The surface that this minibinder covered on SixA, a phosphohistidine phosphatase from Planctomycetaceae, was made largely of loops. One part was rich in acidic side chains. Another, where a helix ran out into a loop, offered exposed backbone and small side chains to pack against.

Target sequence: MELIIIRHGKAENAGVVPGGDSARPLTEHGSHQFRKVAKWIGKHQSAPDLILHSPLVRTTQTAQILRDVVELDDDLCCPQNWLGFGLNLDALISHVRSTACERIAVVAHMPDVARCTADLIGGGAITFKPGNAACIQFDSLIGIGQGSLKWHLSAPLF

Starting binder sequence: SRMERFAERFGDEFPEFRDTMRRILDEFADIERNREDAAERAAALIESVEAALARVAEAGARATDARQRQLLALGEQFLRVIRHRLKRLARQ

A model of the two together, with the target as the first chain:
């Protein structure tokens, strides 16, 4: 099975829109850059069966761009509160172990995306700029140190 | 497969859904293996999947045990994934 860990695209600064941090939307540039990442994922046969995302506006918008590009059904793009506030790696592992999905994308935040990626592949430092993604392959059950880094898409490499 | 293991676990916990899940998964797997009339067969199976999804969702809304509610939500997700793949096959 494969897990694609995604940092949301570049968002507007605080105070640009009402509603505080949780309401900060993607910038136009952030949306365009992440659409390129999503197209790469679709073209390289990495389209997820399920998209889970933090409920914040910027992570929701990022997940919706991926959903639309890979043509995934709307009800397979699901908000998860445990992705939004200090991502619980045990909750992620438990969820993935419980599902039948073969490829899952999760859209979340720094520093959580870097920490979870490093922990799952057994260490190291993985850079996540806005809109970056890493794919982790598990030949057996998902667990700490059990993943192999299949690819890391570090924009702007295009 | 992860789908087969899930369907077995789900049917063990919810015997009332065992035959429905097994039938859906078996027909889905056969459509993927034998592509003759796959679009027509997929369109027909979507109706069975929608009916099963409604039953599982109703059971989830009624469940009071947190573990059972979680597994029923995963059952809905399982059926939505199958429905999604069937929709792609039906468009051939």

The 92-residue binder used its first and fourth helices. Its Arg2, Phe6, Arg9, Leu74 and Phe78 gathered around the target stretch from Val96 to Glu102, while its Gln77 and Val81 rested on target Leu50 and Leu76, respectively. Binder Arg80, Arg83, His84, Lys87 and Arg88 faced the acidic target segment from Val70 to Leu76, and binder Arg85 paired with target Asp49. All structures and binding effects described here were predicted by computation, not measured.

The first variant, V81I with H84M, was a poorer predicted binder than the start. On the fourth helix, Ile81 packed against target Asp49 and Cys101 instead of Leu76. Met84 kept the histidine's packing but lost its hydrogen bond to target Asp73. Either change could have been responsible, and neither was kept.

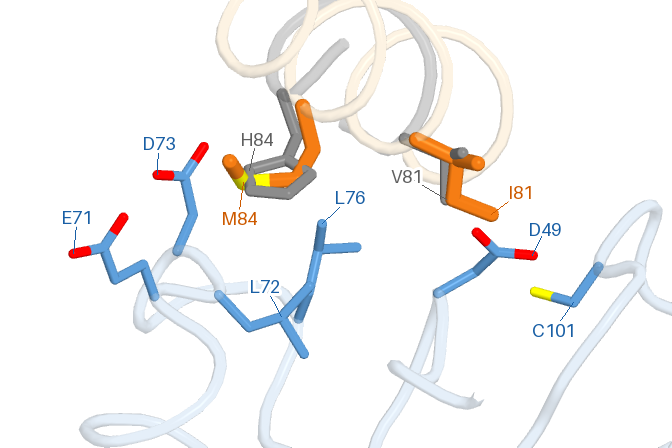
H84M and V81I are shown with target Asp49, Leu72, Asp73, Leu76 and Cys101, with old side chains gray, new ones orange and target residues blue. In every panel, a dashed line is a polar contact in that particular model; the discussion ignores those that don't recur across predictions.

With R2W and L74Q, computed binding went down sharply. Arg2, on the first helix, had hydrogen-bonded to the backbone of target Val96, Thr99 and Cys101, whereas tryptophan only packed nearby. Gln74 gained a bond to the backbone of target Ser98 as binder Arg9 lost its own. Free carbonyls at a helix end suit a positively charged donor, so losing Arg2 was a plausible cause, though not an isolated one.

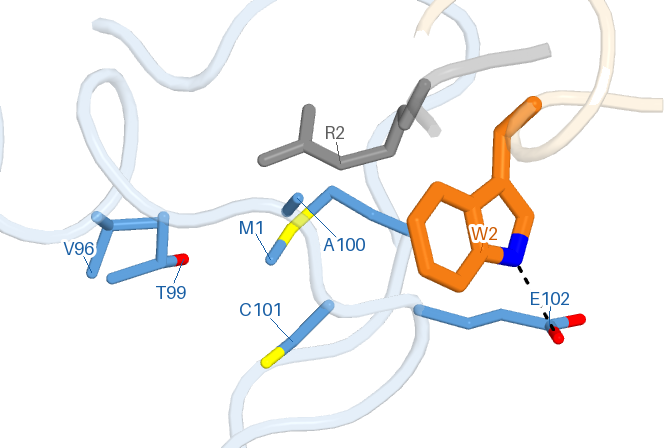
R2W is shown with target Met1, Val96 and Thr99 through Glu102.

F78Y with R88Y made the design much less likely to bind, by the model. Tyr78 still lay against target Ala100, but Tyr88 gave up the arginine's hydrogen bonds to the backbone of target Val70 and Glu71. The visible loss was not necessarily the costly one, since position 78 had also acquired a hydroxyl at a nonpolar contact.

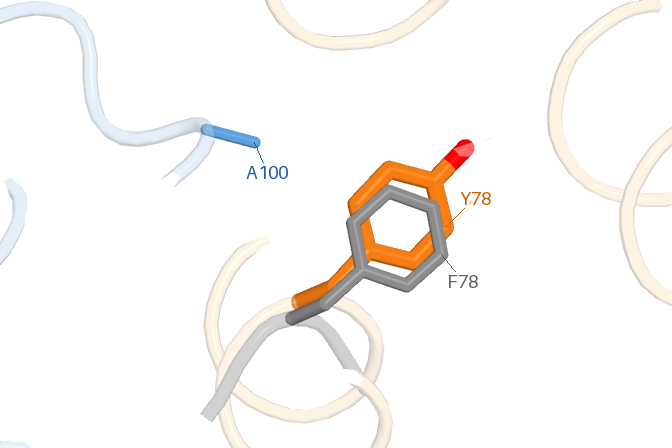
F78Y is shown beside target Ala100.

R2K left computed binding about the same and was not adopted. Lysine no longer touched target Met1 or Glu102, yet it reproduced the hydrogen bonds to the backbone of Val96, Thr99 and Cys101. This suggested that a long, positive donor mattered more than the particular shape of arginine.

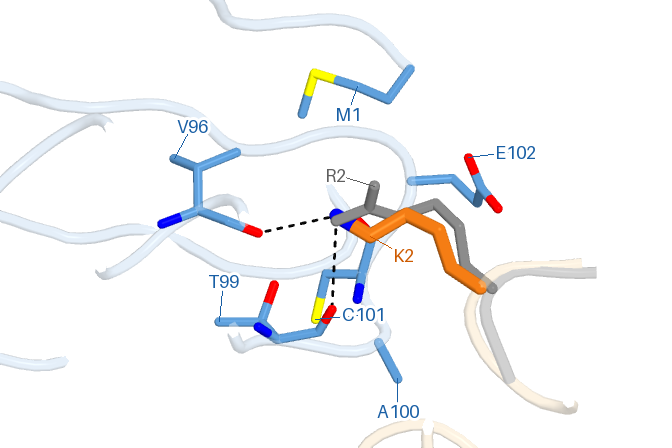
R2K is shown with target Met1, Val96 and Thr99 through Glu102.

The charge reversal R88E was expected to leave affinity essentially unchanged. Glutamate lost the bonds to the backbone of target Val70 and Glu71 and found no stable partner, so those bonds appeared dispensable.

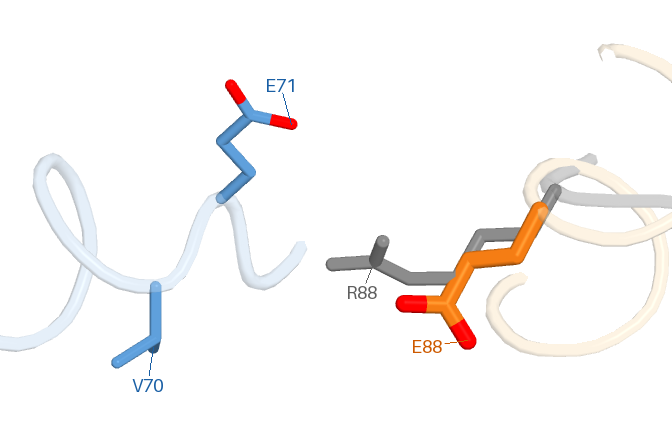
R88E is shown near target Val70 and Glu71.

R88I gave a predicted binder on a par with the start, which remained the best design so far. Isoleucine also let go of target Val70 and Glu71. With such different side chains tolerated here, suspicion for the earlier tyrosine pair shifted toward F78Y.

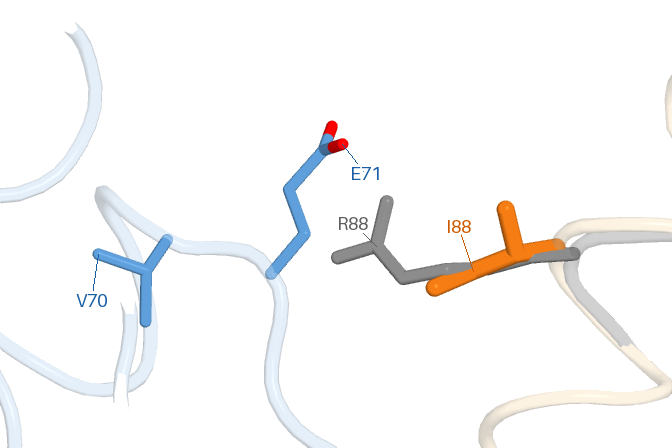
R88I is shown near target Val70 and Glu71.

L74I was expected to reduce affinity. Isoleucine packed against target Ser98 as leucine had, but binder Arg9 lost its bond to that residue's backbone, and binder Arg2 came away from target Glu102. Branching closer to the main chain may have disturbed how the two helices sat on the target.

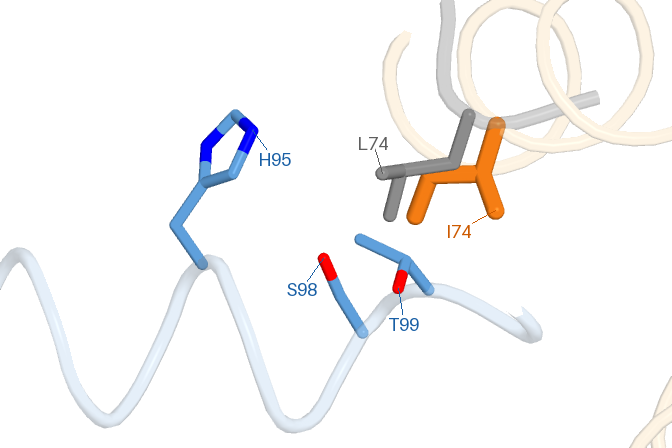
L74I is shown with target His95, Ser98 and Thr99.

Computed binding went down when R2K was combined with R80A. Lys2 again held the target backbone. Ala80, on the fourth helix, still touched target Leu76 but lost the arginine's packing and salt bridge with Asp75. Because R2K alone had been neutral, shortening residue 80 was the likelier cause.

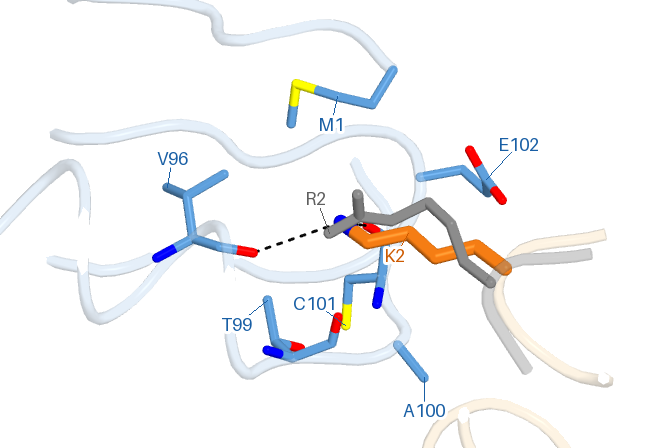
R2K is shown with target Val96 and Thr99 through Glu102.

R9E with F78Y produced a far poorer predicted binder. Glu9 lost the bond to the backbone of target Ser98, Tyr78 only grazed target Ala100, and binder Phe6 left that alanine. A new salt bridge from binder Arg88 to target Glu71 did not make up for this. Both variants containing Tyr78 had fallen steeply, hinting that its hydroxyl was unwelcome, although it was never tested alone.

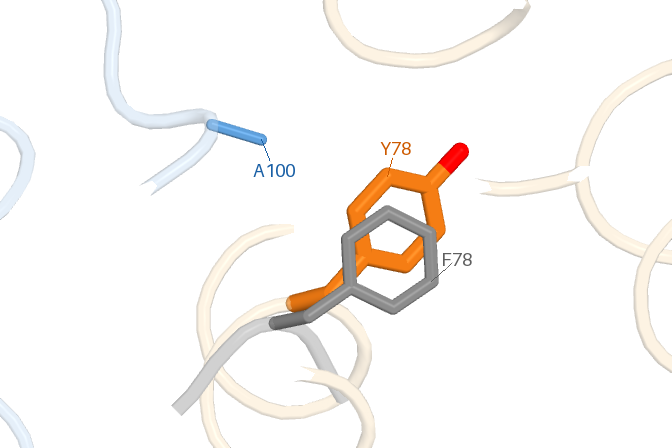
F78Y is shown with target Ala100.

Q77E was expected to enhance affinity, and it became the best design so far. Glutamine, on the fourth helix, had simply rested on target Leu50. Glutamate kept that contact, added packing against target Cys101 and hydrogen-bonded to His95 and Thr99. A carboxylate is about the size of an amide but a stronger acceptor, which probably suited those donors.

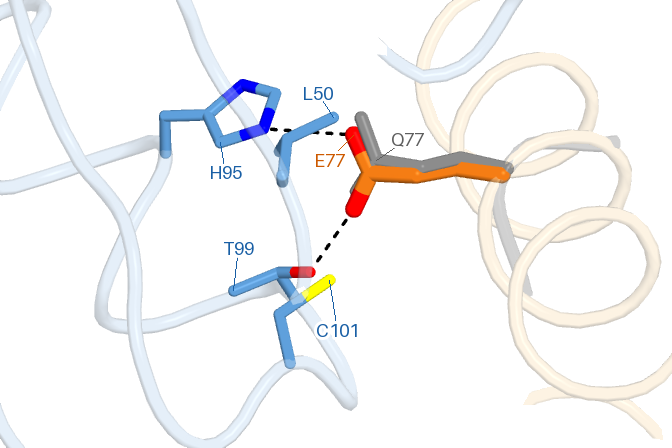
Q77E is shown among target Leu50, His95, Thr99 and Cys101.

On this new background, L74Y made little difference to computed binding and was not retained. Leucine had been touching target Ser98 and Thr99, whereas tyrosine lay against His95 and Ser98. Binder Val81 also lost touch with target Leu76. The ring seemed to trade one set of packing contacts for a comparable one.

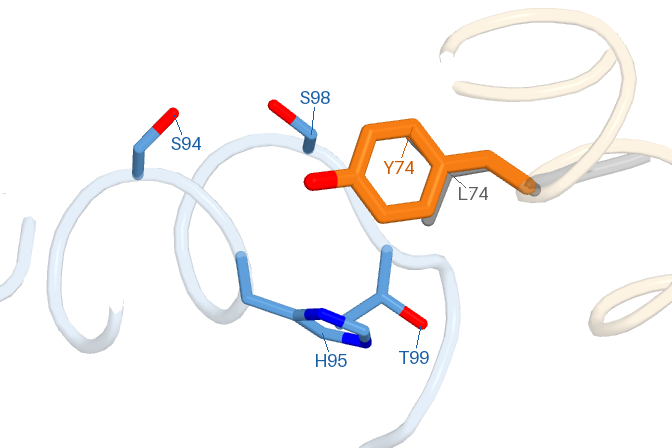
L74Y is shown with target Ser94, His95, Ser98 and Thr99.

F78M with K87R was more likely to bind, by the model, and both substitutions joined Glu77 in the best design so far. Met78 preserved the packing on target Ala100, and Arg87 the salt bridge with target Asp73. Elsewhere, binder Val81 reached target Asp49, and binder Arg88 paired with target Glu71. Flexible methionine may have let the helix settle, or arginine may have suited the acidic loop better, but their effects could not be separated.

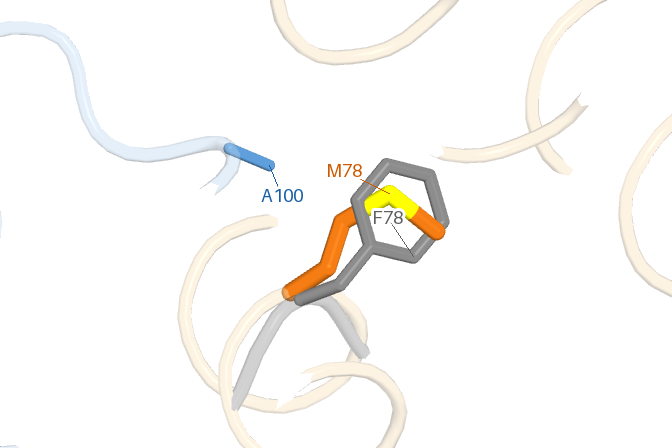
F78M is shown beside target Ala100.

L74H together with the reversion E77Q sent computed binding far down. His74 bonded to the backbone of target Ser98 but lost leucine's contact with Thr99. Gln77 kept its packing and its bond to target Thr99, but not the one to His95. New salt bridges from binder Arg80 and Arg91 to the acidic loop did not compensate. The result fitted the earlier benefit of Glu77, though His74 may have added to the drop.

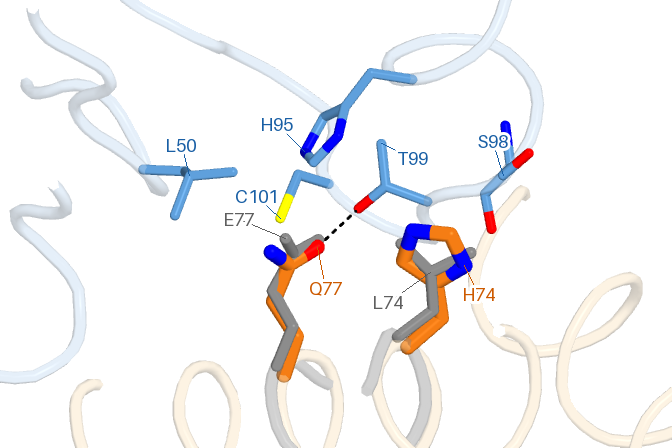
E77Q and L74H are shown with target Leu50, His95, Ser98, Thr99 and Cys101.

R9Y with R85Y was expected to reduce affinity greatly. Arg9 had only been brushing target Ser98 by this stage, and Tyr9 made no lasting contact. Tyr85 replaced the salt bridge to target Asp49 with packing and a hydrogen bond, while binder Arg88 lost its pairing with target Glu71. Weaker charge complementarity was a reasonable explanation, without singling out either substitution.

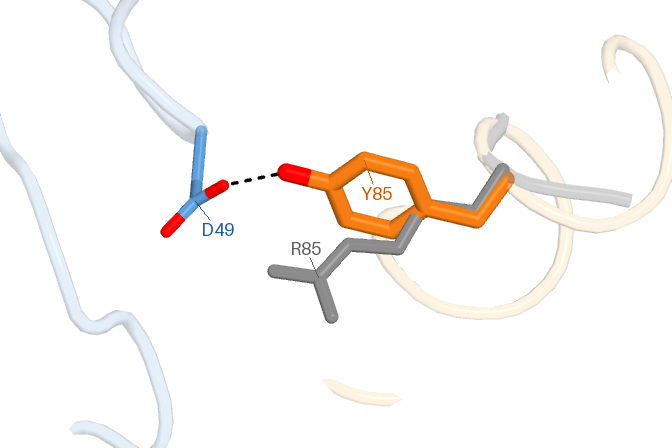
R85Y is shown beside target Asp49.

Q70E was about as likely to bind as the best design so far, by the model, and was set aside. Glutamine had made only glancing contact with target Ser94, and glutamate made none that persisted, as befitted a position on the rim of the interface.

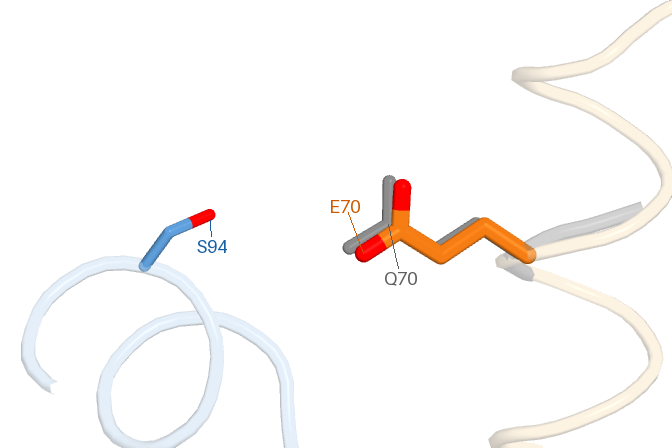
Q70E is shown near target Ser94.

F6V with H84N was a poorer predicted binder. Val6 still touched target Ala100. Asn84 still packed against target Leu72, Asp73 and Leu76, with its hydrogen bond going to the Asp73 backbone. Binder Leu74 lost target Thr99, and binder Arg80 switched from a backbone bond to a salt bridge with target Asp75. The smaller side chains may have fitted less snugly, but the contacts gave no clear explanation.

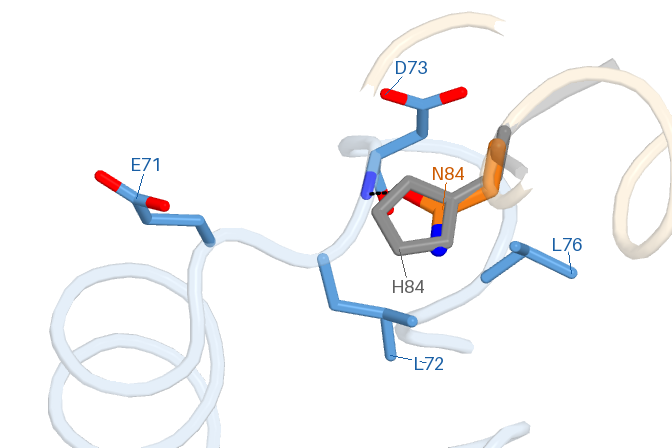
H84N is shown with target Glu71, Leu72, Asp73 and Leu76.

Computed binding held steady with R67A, which was not carried forward. Neither arginine nor alanine at this fourth-helix position engaged the target consistently.

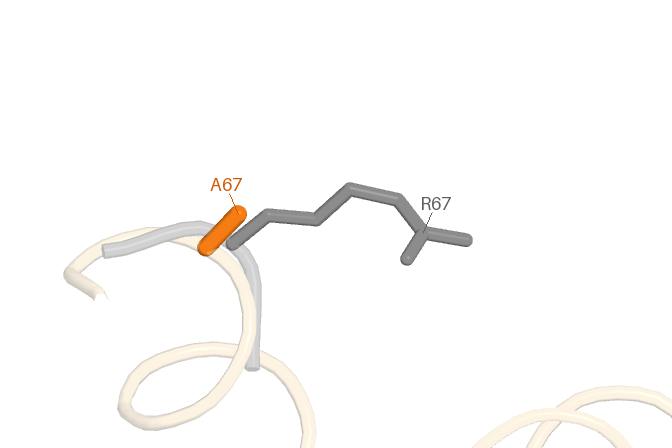
R67A is shown with no target residue near enough to draw.

R80Q made binding less likely, by the model. Glutamine preserved the packing against target Asp75 and Leu76 but lost the arginine's hydrogen bond to the Asp75 backbone. Together with the alanine variant, this suggested that position 80 needed reach and positive charge, whether it met the aspartate's side chain or its backbone.

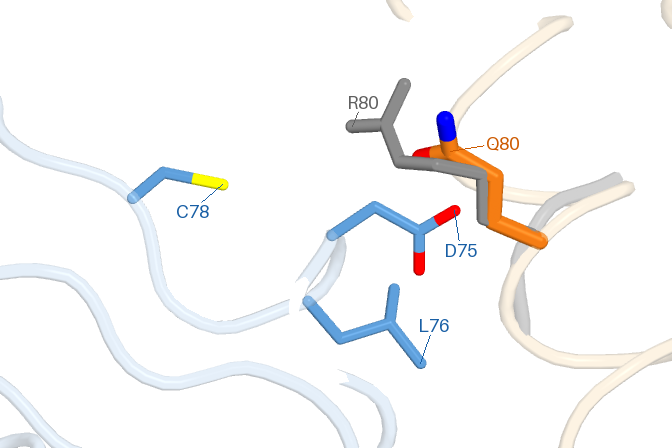
R80Q is shown with target Asp75, Leu76 and Cys78.

The best design overall carried Q77E, F78M and K87R. It was a far better predicted binder than the start, and its interface was modelled with confidence.

Final binder sequence: SRMERFAERFGDEFPEFRDTMRRILDEFADIERNREDAAERAAALIESVEAALARVAEAGARATDARQRQLLALGEEMLRVIRHRLRRLARQ

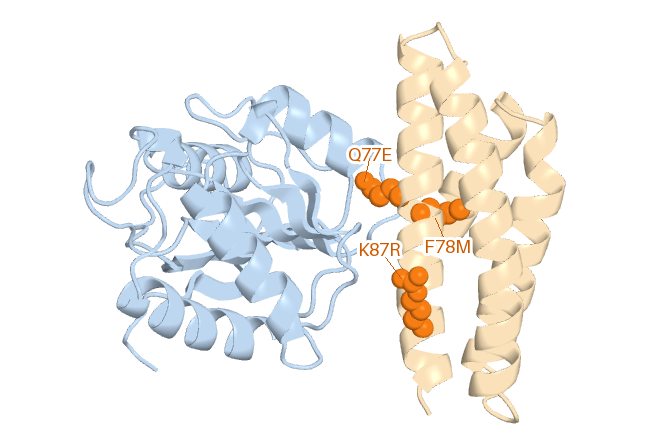
The whole final complex is shown with the target pale blue, the binder pale orange and the side chains changed by Q77E, F78M and K87R as orange spheres.

Around the target's helix end, the predictions favored a binder with glutamate at position 77 to accept hydrogen bonds from target His95 and Thr99, and arginine or lysine at 2 to meet the exposed backbone. The packing beside them came from binder Phe6 and Met78 on target Ala100, and from leucine or tyrosine at 74 on target Ser98. Along the acidic surface, they favored binder Arg80 for target Asp75 and, on less direct evidence, binder Arg85 for target Asp49 and binder His84 and Arg87 for target Asp73. Binder Arg83 also paired with target Asp75 but was never varied, while positions 67, 70 and 88 tolerated the single substitutions tried.

The predictions argued against isoleucine at binder position 74 and against a shorter, neutral residue at 80. More tentatively, because these came only in pairs, they disfavored tryptophan at 2, tyrosine at 78 or 85, glutamine or histidine at 74, and the replacements tried for binder Phe6, Arg9, Val81 and His84.